Editing a nanobody against a cupin barrel protein

The target is a cupin 2 conserved barrel domain-containing protein from Actinomycetes: MARTGGRDVLVQKVVIDAGGSSGWHHHPGMVIVAVQSGSVTVWDSDCSREQYGPGLPNGSVFVEHGDEPGLVTSTAGATLYATFVAPSSDPPVFRIEDNPQPCP

The starting binder is a nanobody: QVQLVESGGGLVQPGRSLRLSCAASGYDISDDFVAWYRQAPGKQRELVASITSGGRGFYADSVKGRFTISRDNGKNTVYLQMNSLKPEDTAVYYCNVNPGFYWGQGTQVTVSS

In silico complex, binder last:
């Protein structure tokens, strides 16, 4: 993690087991995600979904914007690298849980 | 499969200390940002402390000076040393890695006379 210009920056490897889910959440800032292996389904608050991963039509990189709830799932599992960019805080915050869930 | 197991909770009198452990298996957390959260009945889960991969700790104002987060990467484990415990520290304590994907089952801490 780096702290610069009023931002906290975290680059994190994320490993999702088969059937794994992030739960509905949003971020205080932007997140750039690269899918290294496997695939994920990214769900938006309007219940639309997109799949990402190497060789898939949408590509292996996606961006989560900081003010909109999202859900990330993987049926077969995936390895991701995520760059979180958030306003600095003490302690640092990179994730905010959403309740109630946007999609039934 | 990645699993997190919290331990070290219990019932203690105010002013006493507890040391919580978060042991990870199926995944090496040495490069991970790890956080401790707590949740009291009827309240939302709140961030208590976090630690970088390099061992720099951060704390909520309510626990600064009393709690210390640390890690032992050789044991794939993160600790929360809780000193000078108060009744308002009563909660289930959870550890979290991979910002939000993996949580432990929680360990109960009760501070009561």
């Amino acid at each position: 993690m780096a702290r610069t210009g009023g931002r906290d920056v975290l680059v994190q490897k994320v490993v999702i087991d088969a059937g794994g889910s992030s739960g509905w959440h949003h971020h205080p800032g932007m997140v750039i995600v690269a899918v290294q292996s496997g695939s994920v389904t990214v769900w938006d608050s309007d219940c639309s979904r997109e799949q990402y991963g190497p060789g898939l039509p949408n590509g292996s990189v996606f961006v989560e914007h900081g003010d909109e709830p999202g859900l990330v799932t993987s049926t077969a599992g995936a390895t991701l690298y995520a760059t979180f960019v958030a306003p600095s805080s003490d302690p640092p915050v990179f994730r905010i849980e959403d309740n109630p869930q946007p999609c039934p | 499969q990645v699993q997190l197991v919290e331990s070290g909770g219990g019932l203690v009198q105010p002013g006493r200390s507890l040391r919580l452990s978060c042991a990870a298996s199926g995944y090496d957390i040495s490069d991970d940002f790890v956080a401790w959260y707590r949740q009291a009945p009827g309240k939302q889960r709140e961030l208590v402390a976090s630690i970088t991969s390099g061992g720099r700790g951060f704390y909520a104002d309510s626990v600064k000076g009393r709690f210390t987060i640390s890690r032992d990467n050789g044991k794939n484990t993160v600790y929360l040393q809780m000193n000078s415990l108060k009744p308002e520290d009563t909660a289930v304590y959870y550890c979290n890695v991979n910002p939000g994907f993996y949580w432990g089952q929680g360990t109960q801490v009760t501070v009561s006379s």

The site comprises target strand residues, including Leu10, Gln12 to Ile16 and Phe84, and loop residues, including Met1, Asp17, Ser22, Asp90 to Pro92, Phe94 and Arg95. The binder meets it with its three CDR loops and a little framework. Numbering is sequential along each chain, not by an antibody scheme.

All structures and outcomes here are computed, not measured. Each trial edits the best design so far, called the parent.

Trial 1. Is changing the binder's Asp32 to Glu in CDR1 and Phe58 to Val in CDR2 likely to hurt the interaction?

Result: Yes, it likely does. In the parent, Asp32 hydrogen bonds to target Gln12, and Phe58 lies against target Met1, Pro91 and Pro92. The variant has no reliable modelled placement. Glu may overreach its partner, or Val may be too small to cover the prolines. The parent stays.

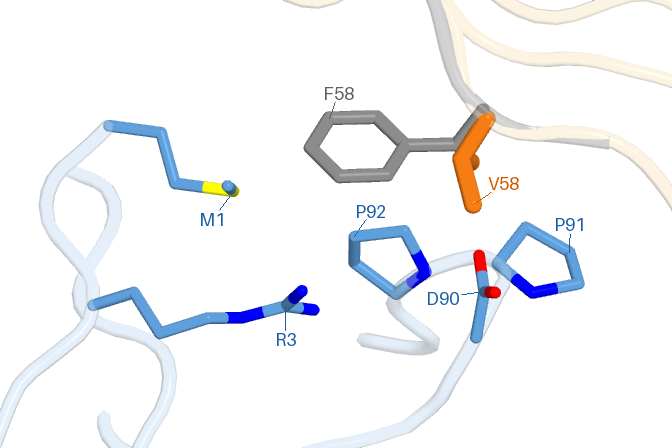
Phe58 to Val, overlaid on the parent's pose near target Met1, Pro91 and Pro92, with the old side chain gray, the new one orange and target residues blue. In every panel, a dashed line is a polar contact in that particular model; the text goes by what most predictions agree on, which may be fewer bonds.

Trial 2. Do Phe58 to Met in CDR2 and Phe101 to Tyr in CDR3 help, hurt or make no difference?

Result: They are predicted to hurt. Binder Phe101 sits among target Val14, Ile16, Ser22 and Val72, a mostly nonpolar patch that may not welcome a hydroxyl. Met58 gives up a flat ring against the prolines. The new pose is uncertain, so neither explanation can be checked, and both edits are dropped.

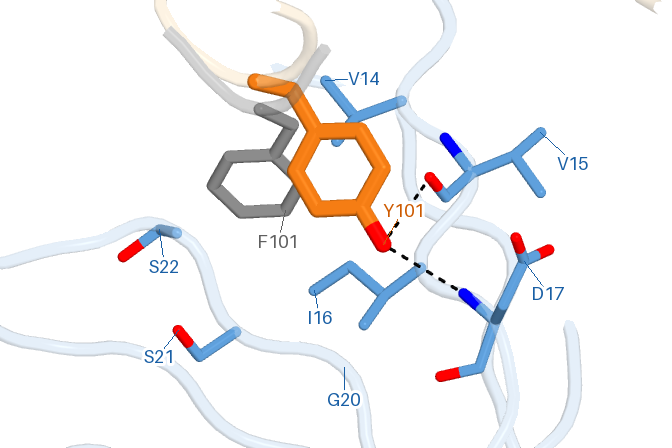
Phe101 to Tyr, near target Val14, Ile16 and Ser22.

Trial 3. Imagine the parent with Asp31 to Gly and Phe33 to Glu, both in CDR1. How would its affinity compare?

Result: Lower affinity is predicted. Binder Asp31 only grazes target Gln12, whereas Phe33 rests on target Leu10 and Phe94 and hydrogen bonds to Gln12 through its backbone. No convincing complex emerges. A charge on that oily surface is the likelier culprit, though Gly could also loosen the loop. Neither edit is kept.

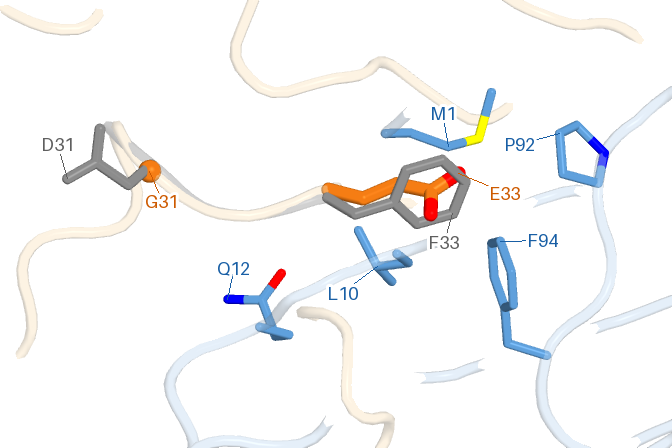
Phe33 to Glu and Asp31 to Gly, overlaid on the parent's pose near target Leu10, Gln12 and Phe94.

Trial 4. Is Phe101 to Ile in CDR3 worth making?

Result: Not for binding, as little change is expected. Ile keeps the contacts with target Val14, Ile16 and Ser22 but no longer reaches Val72, and binder Asp32 loses its hydrogen bond to Gln12. This patch apparently accepts a smaller hydrophobic side chain. The parent is retained.

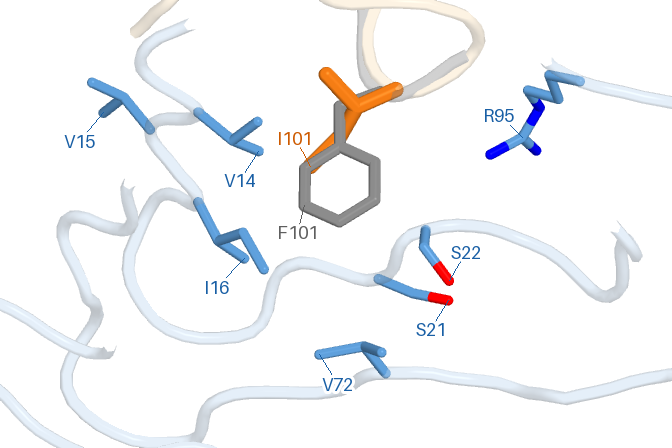
Phe101 to Ile, near target Val14, Ile16, Ser22 and Val72.

Trial 5. Do Phe33 to Tyr, Phe58 to Tyr and Pro99 to Ile, one in each CDR, strengthen or weaken binding?

Result: They are predicted to strengthen it. Both tyrosines preserve the old ring contacts, and Tyr33 adds a hydrogen bond to the backbone of target Pro92. Ile99 keeps proline's contacts with target Gln12 and Phe84, extends to Leu10 and Arg95, and forms a backbone hydrogen bond to Arg95. Binder Tyr102 stops packing against target Val15.

Fuller packing at 99 is a plausible source of the gain, but the edits are not tested separately. This variant becomes the parent.

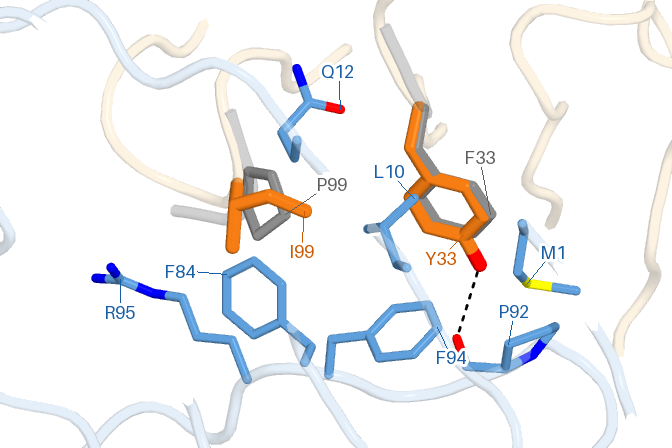
Phe33 to Tyr and Pro99 to Ile, near target Leu10, Phe84, Pro92 and Arg95.

Trial 6. Are Phe101 to Ile and Tyr102 to Arg, both in CDR3, likely to hurt the interaction?

Result: No, they should help. Tyr102 hydrogen bonds to the backbone of target Val15 and Asp17. Arg keeps the Val15 bond and forms a salt bridge with Asp17. Ile101 holds on to target Val14 and Ser22 but gives up Ile16 and Ser21. Elsewhere, binder Asn98 gains a hydrogen bond to the backbone of target Lys13, while Tyr33 loses its bond to Pro92.

Ile101 alone was neutral in an earlier parent, which hints that the charge pairing matters, without proving it. Both edits carry forward.

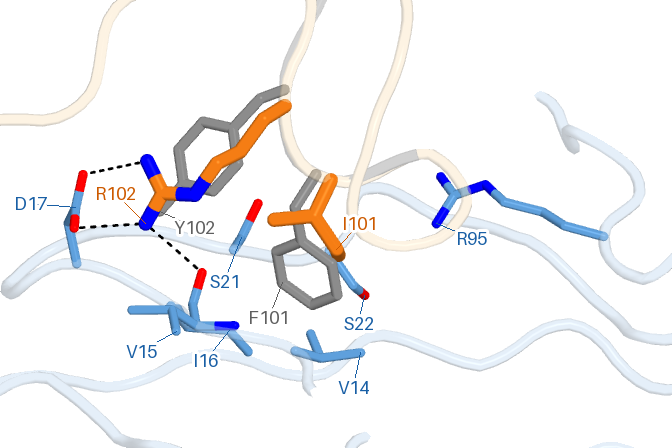
Phe101 to Ile and Tyr102 to Arg, near target Val14, Val15 and Asp17.

Trial 7. Does Tyr33 to His in CDR1 help, hurt or make no difference?

Result: It is predicted to be neutral. The smaller ring loses target Phe94 but keeps Leu10 and the backbone hydrogen bond to Gln12, which seems to be enough here. The parent keeps Tyr33.

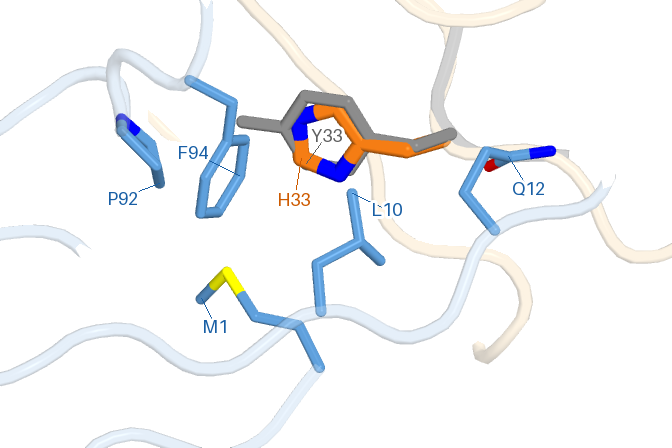
Tyr33 to His, near target Leu10, Gln12 and Phe94.

Trial 8. Imagine a binder that differs from the parent only by Asn98 to Tyr in CDR3. How would its affinity compare?

Result: Much lower affinity is predicted. Asn98 lies against target Val14 and hydrogen bonds to the backbone of Lys13 and Val15. With Tyr, the binder finds no dependable pose, perhaps because a large, rigid ring cannot fit so close to the strand. The edit is discarded.

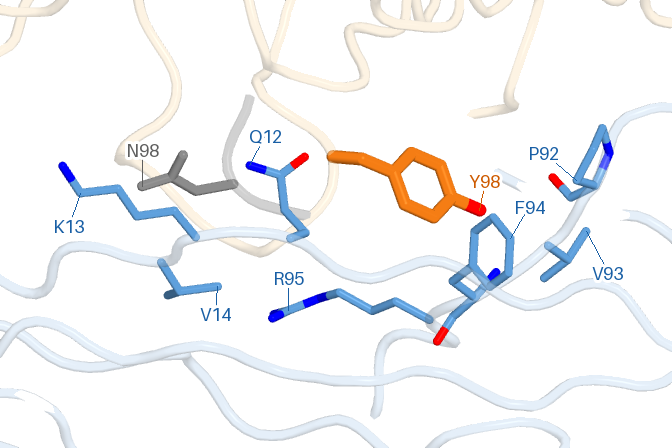
Asn98 to Tyr, overlaid on the parent's pose near target Gln12, Lys13 and Val14.

Trial 9. Are Asn98 to Arg and Arg102 to His, both in CDR3, worth making?

Result: Probably not, as binding is predicted to fall sharply. Arg98 would bring a long, charged side chain to target Val14, while His102, shorter and mostly uncharged, would be a poorer partner for target Asp17. The docking is too uncertain to say which matters. The parent stands.

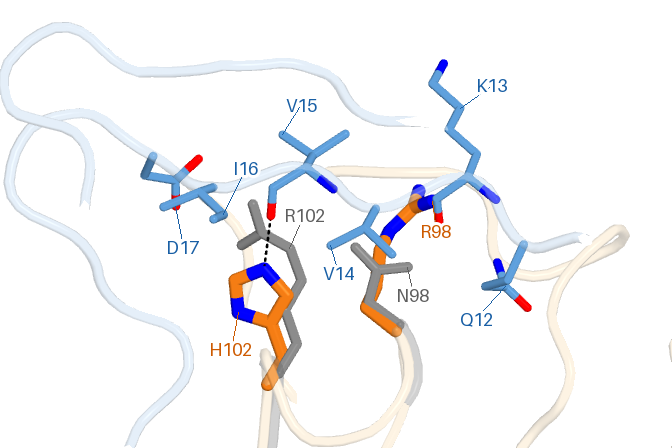
Asn98 to Arg and Arg102 to His, near target Val14, Val15 and Asp17.

Trial 10. Does Gly100 to Asp in CDR3 strengthen or weaken binding?

Result: It is predicted to weaken it greatly. Gly100 only brushes target Ser22 and Arg95. Asp packs against Arg95 and forms a salt bridge with it, but also comes close to target Glu97. Repulsion may outweigh the attraction, or the loop may need glycine's flexibility. A new salt bridge does not guarantee a gain, and Gly100 stays.

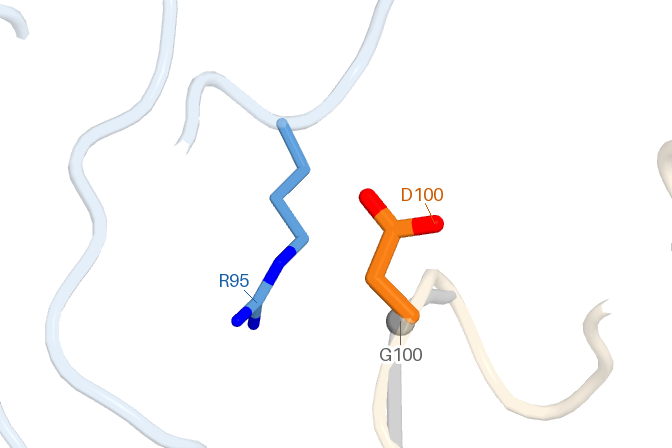
Gly100 to Asp, beside target Arg95.

Trial 11. Is combining Tyr33 to His in CDR1 with Tyr58 to Thr and Tyr59 to Phe in CDR2 likely to hurt?

Result: Yes, a large loss is predicted. The variant cannot be placed with confidence. His33 alone was tolerated, and binder Tyr59 has only marginal contact with target Asp90 and Pro91. Suspicion therefore falls on Thr58, which removes the ring covering target Met1, Pro91 and Pro92, though it is not tested alone. The parent is unchanged.

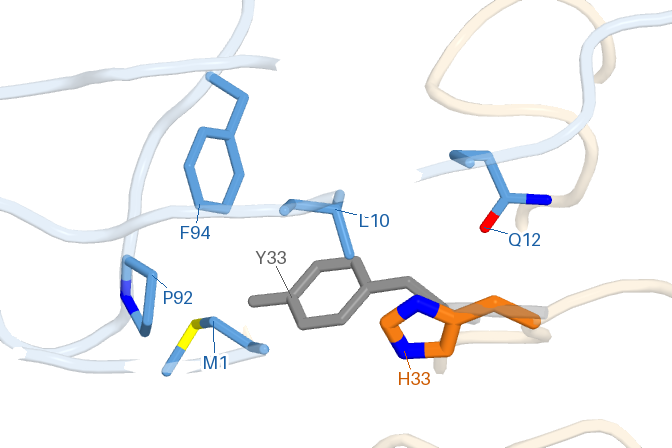
Tyr33 to His, near target Leu10, Pro92 and Phe94.

Trial 12. Do Asp31 to Tyr and Asp32 to Asn in CDR1, with Asn98 to Gln in CDR3, help, hurt or make no difference?

Result: They are predicted to hurt badly. Tyr31, like Asp31, hardly meets target Gln12. Asn32 loses the hydrogen bond and packing with Gln12, only skimming it and Lys13. Gln98 retains target Val14 and the bond to the Val15 backbone, but loses the bond to Lys13. The looser hold on this strand may contribute, but no single edit can be blamed. None is kept.

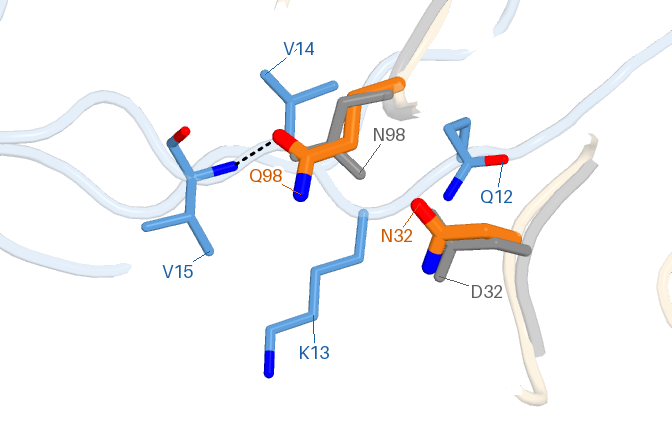
Asn98 to Gln and Asp32 to Asn, along target Gln12 to Val15.

Trial 13. Imagine the parent with only Asn98 to Met in CDR3. How would its affinity compare?

Result: Higher affinity is predicted. Met gives up Asn's hydrogen bonds to the backbone of target Lys13 and Val15, and packs against both Val14 and Val15. A flexible, nonpolar chain seems to suit these valines better than a polar one, while fitting where a bulky ring may not. This variant becomes the parent.

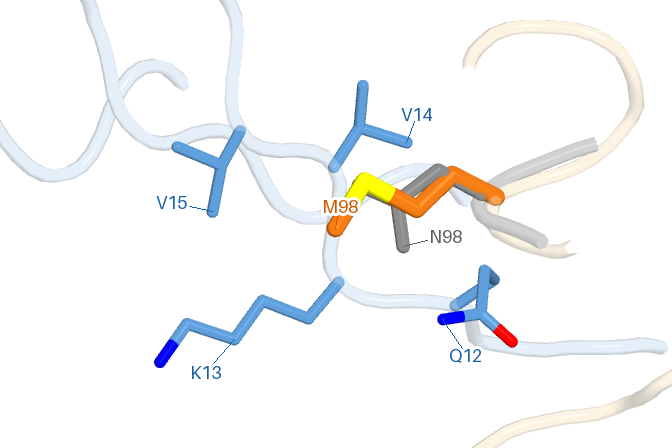
Asn98 to Met, near target Lys13, Val14 and Val15.

Trial 14. Are Gly100 to Trp and Arg102 to Ser, both in CDR3, worth making?

Result: Probably not, as a steep fall in binding is predicted. No trustworthy pose is found. Trp adds great bulk where Gly lightly touches target Arg95, and Ser cannot replace the salt bridge with target Asp17. Either could be responsible, and both are dropped.

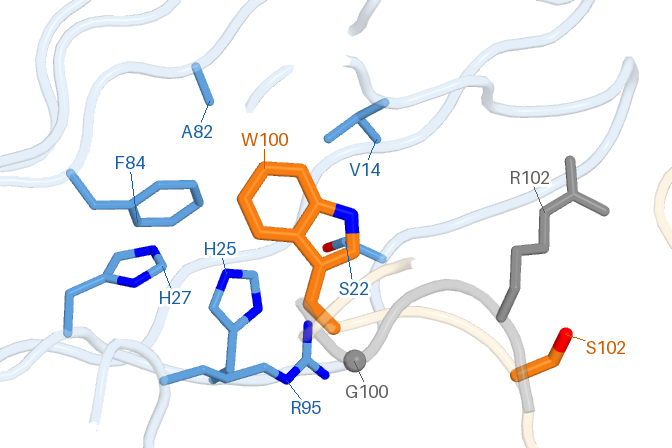
Gly100 to Trp and Arg102 to Ser, overlaid on the parent's pose with target Val14, Ser22, Phe84 and Arg95.

Trial 15. Do Tyr33 to Trp in CDR1 and Tyr58 to Ala in CDR2 strengthen or weaken binding?

Result: They are predicted to weaken it markedly. Trp33 preserves the contacts with target Leu10, Phe94 and Gln12. Ala58 still touches target Pro91 but loses Met1 and Pro92. That lost coverage is the likelier cause, although a cost from Trp cannot be excluded. The parent remains.

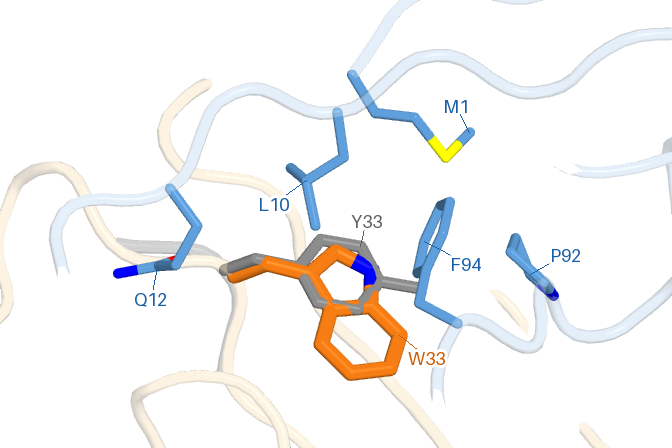
Tyr33 to Trp, near target Leu10, Gln12 and Phe94.

Trial 16. Are Tyr33 to Leu in CDR1 and Gly57 to Ala in CDR2 likely to hurt the interaction?

Result: Yes, they are expected to hurt it severely. The modelled pose is unreliable. Leu may fit target Leu10 and Phe94 less well than a flat ring. Binder Gly57 makes no lasting target contact, so any effect of Ala would probably come through loop shape. The contacts do not settle the cause, and the edits are not adopted.

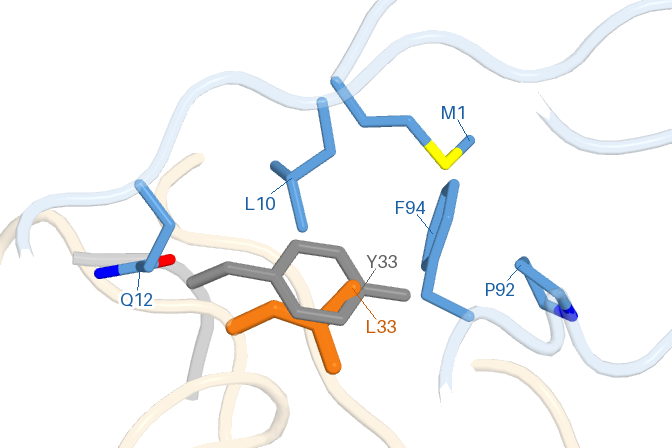
Tyr33 to Leu, near target Leu10, Gln12 and Phe94.

The best design overall comes from trial 13: QVQLVESGGGLVQPGRSLRLSCAASGYDISDDYVAWYRQAPGKQRELVASITSGGRGYYADSVKGRFTISRDNGKNTVYLQMNSLKPEDTAVYYCNVMIGIRWGQGTQVTVSS

It carries Phe33 to Tyr, Phe58 to Tyr, Asn98 to Met, Pro99 to Ile, Phe101 to Ile and Tyr102 to Arg. It is predicted to bind far better than the starting binder, with a confidently modelled interface.

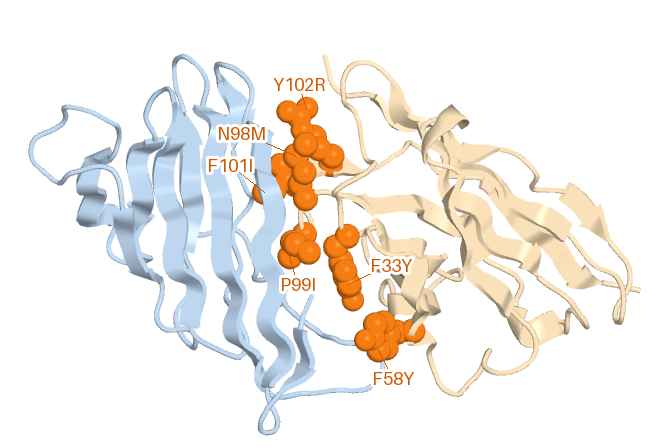
The final complex, with the target pale blue, the binder pale orange and side chains that differ from the start as orange spheres.

For this target, the predictions favor a largely nonpolar CDR3: Met98 on target Val14 and Val15, Ile99 among Leu10, Gln12, Phe84, Phe94 and Arg95, and Ile or Phe at 101 against Val14 and Ser22. They also favor a ring at binder position 33 over target Leu10, and Phe or Tyr at 58 over Met1, Pro91 and Pro92, with framework Leu47 also on Pro91. The best design's polar links join binder Asp32 to target Gln12, Arg102 to Asp17, and framework Lys64 to Asp90.

The predictions argue most directly against Tyr at 98 and Asp in place of Gly100. On the weaker evidence of combined edits, they also disfavor losing the ring at 33 or 58, replacing Asp32 or Arg102, and putting charge at 98 or bulk at 100.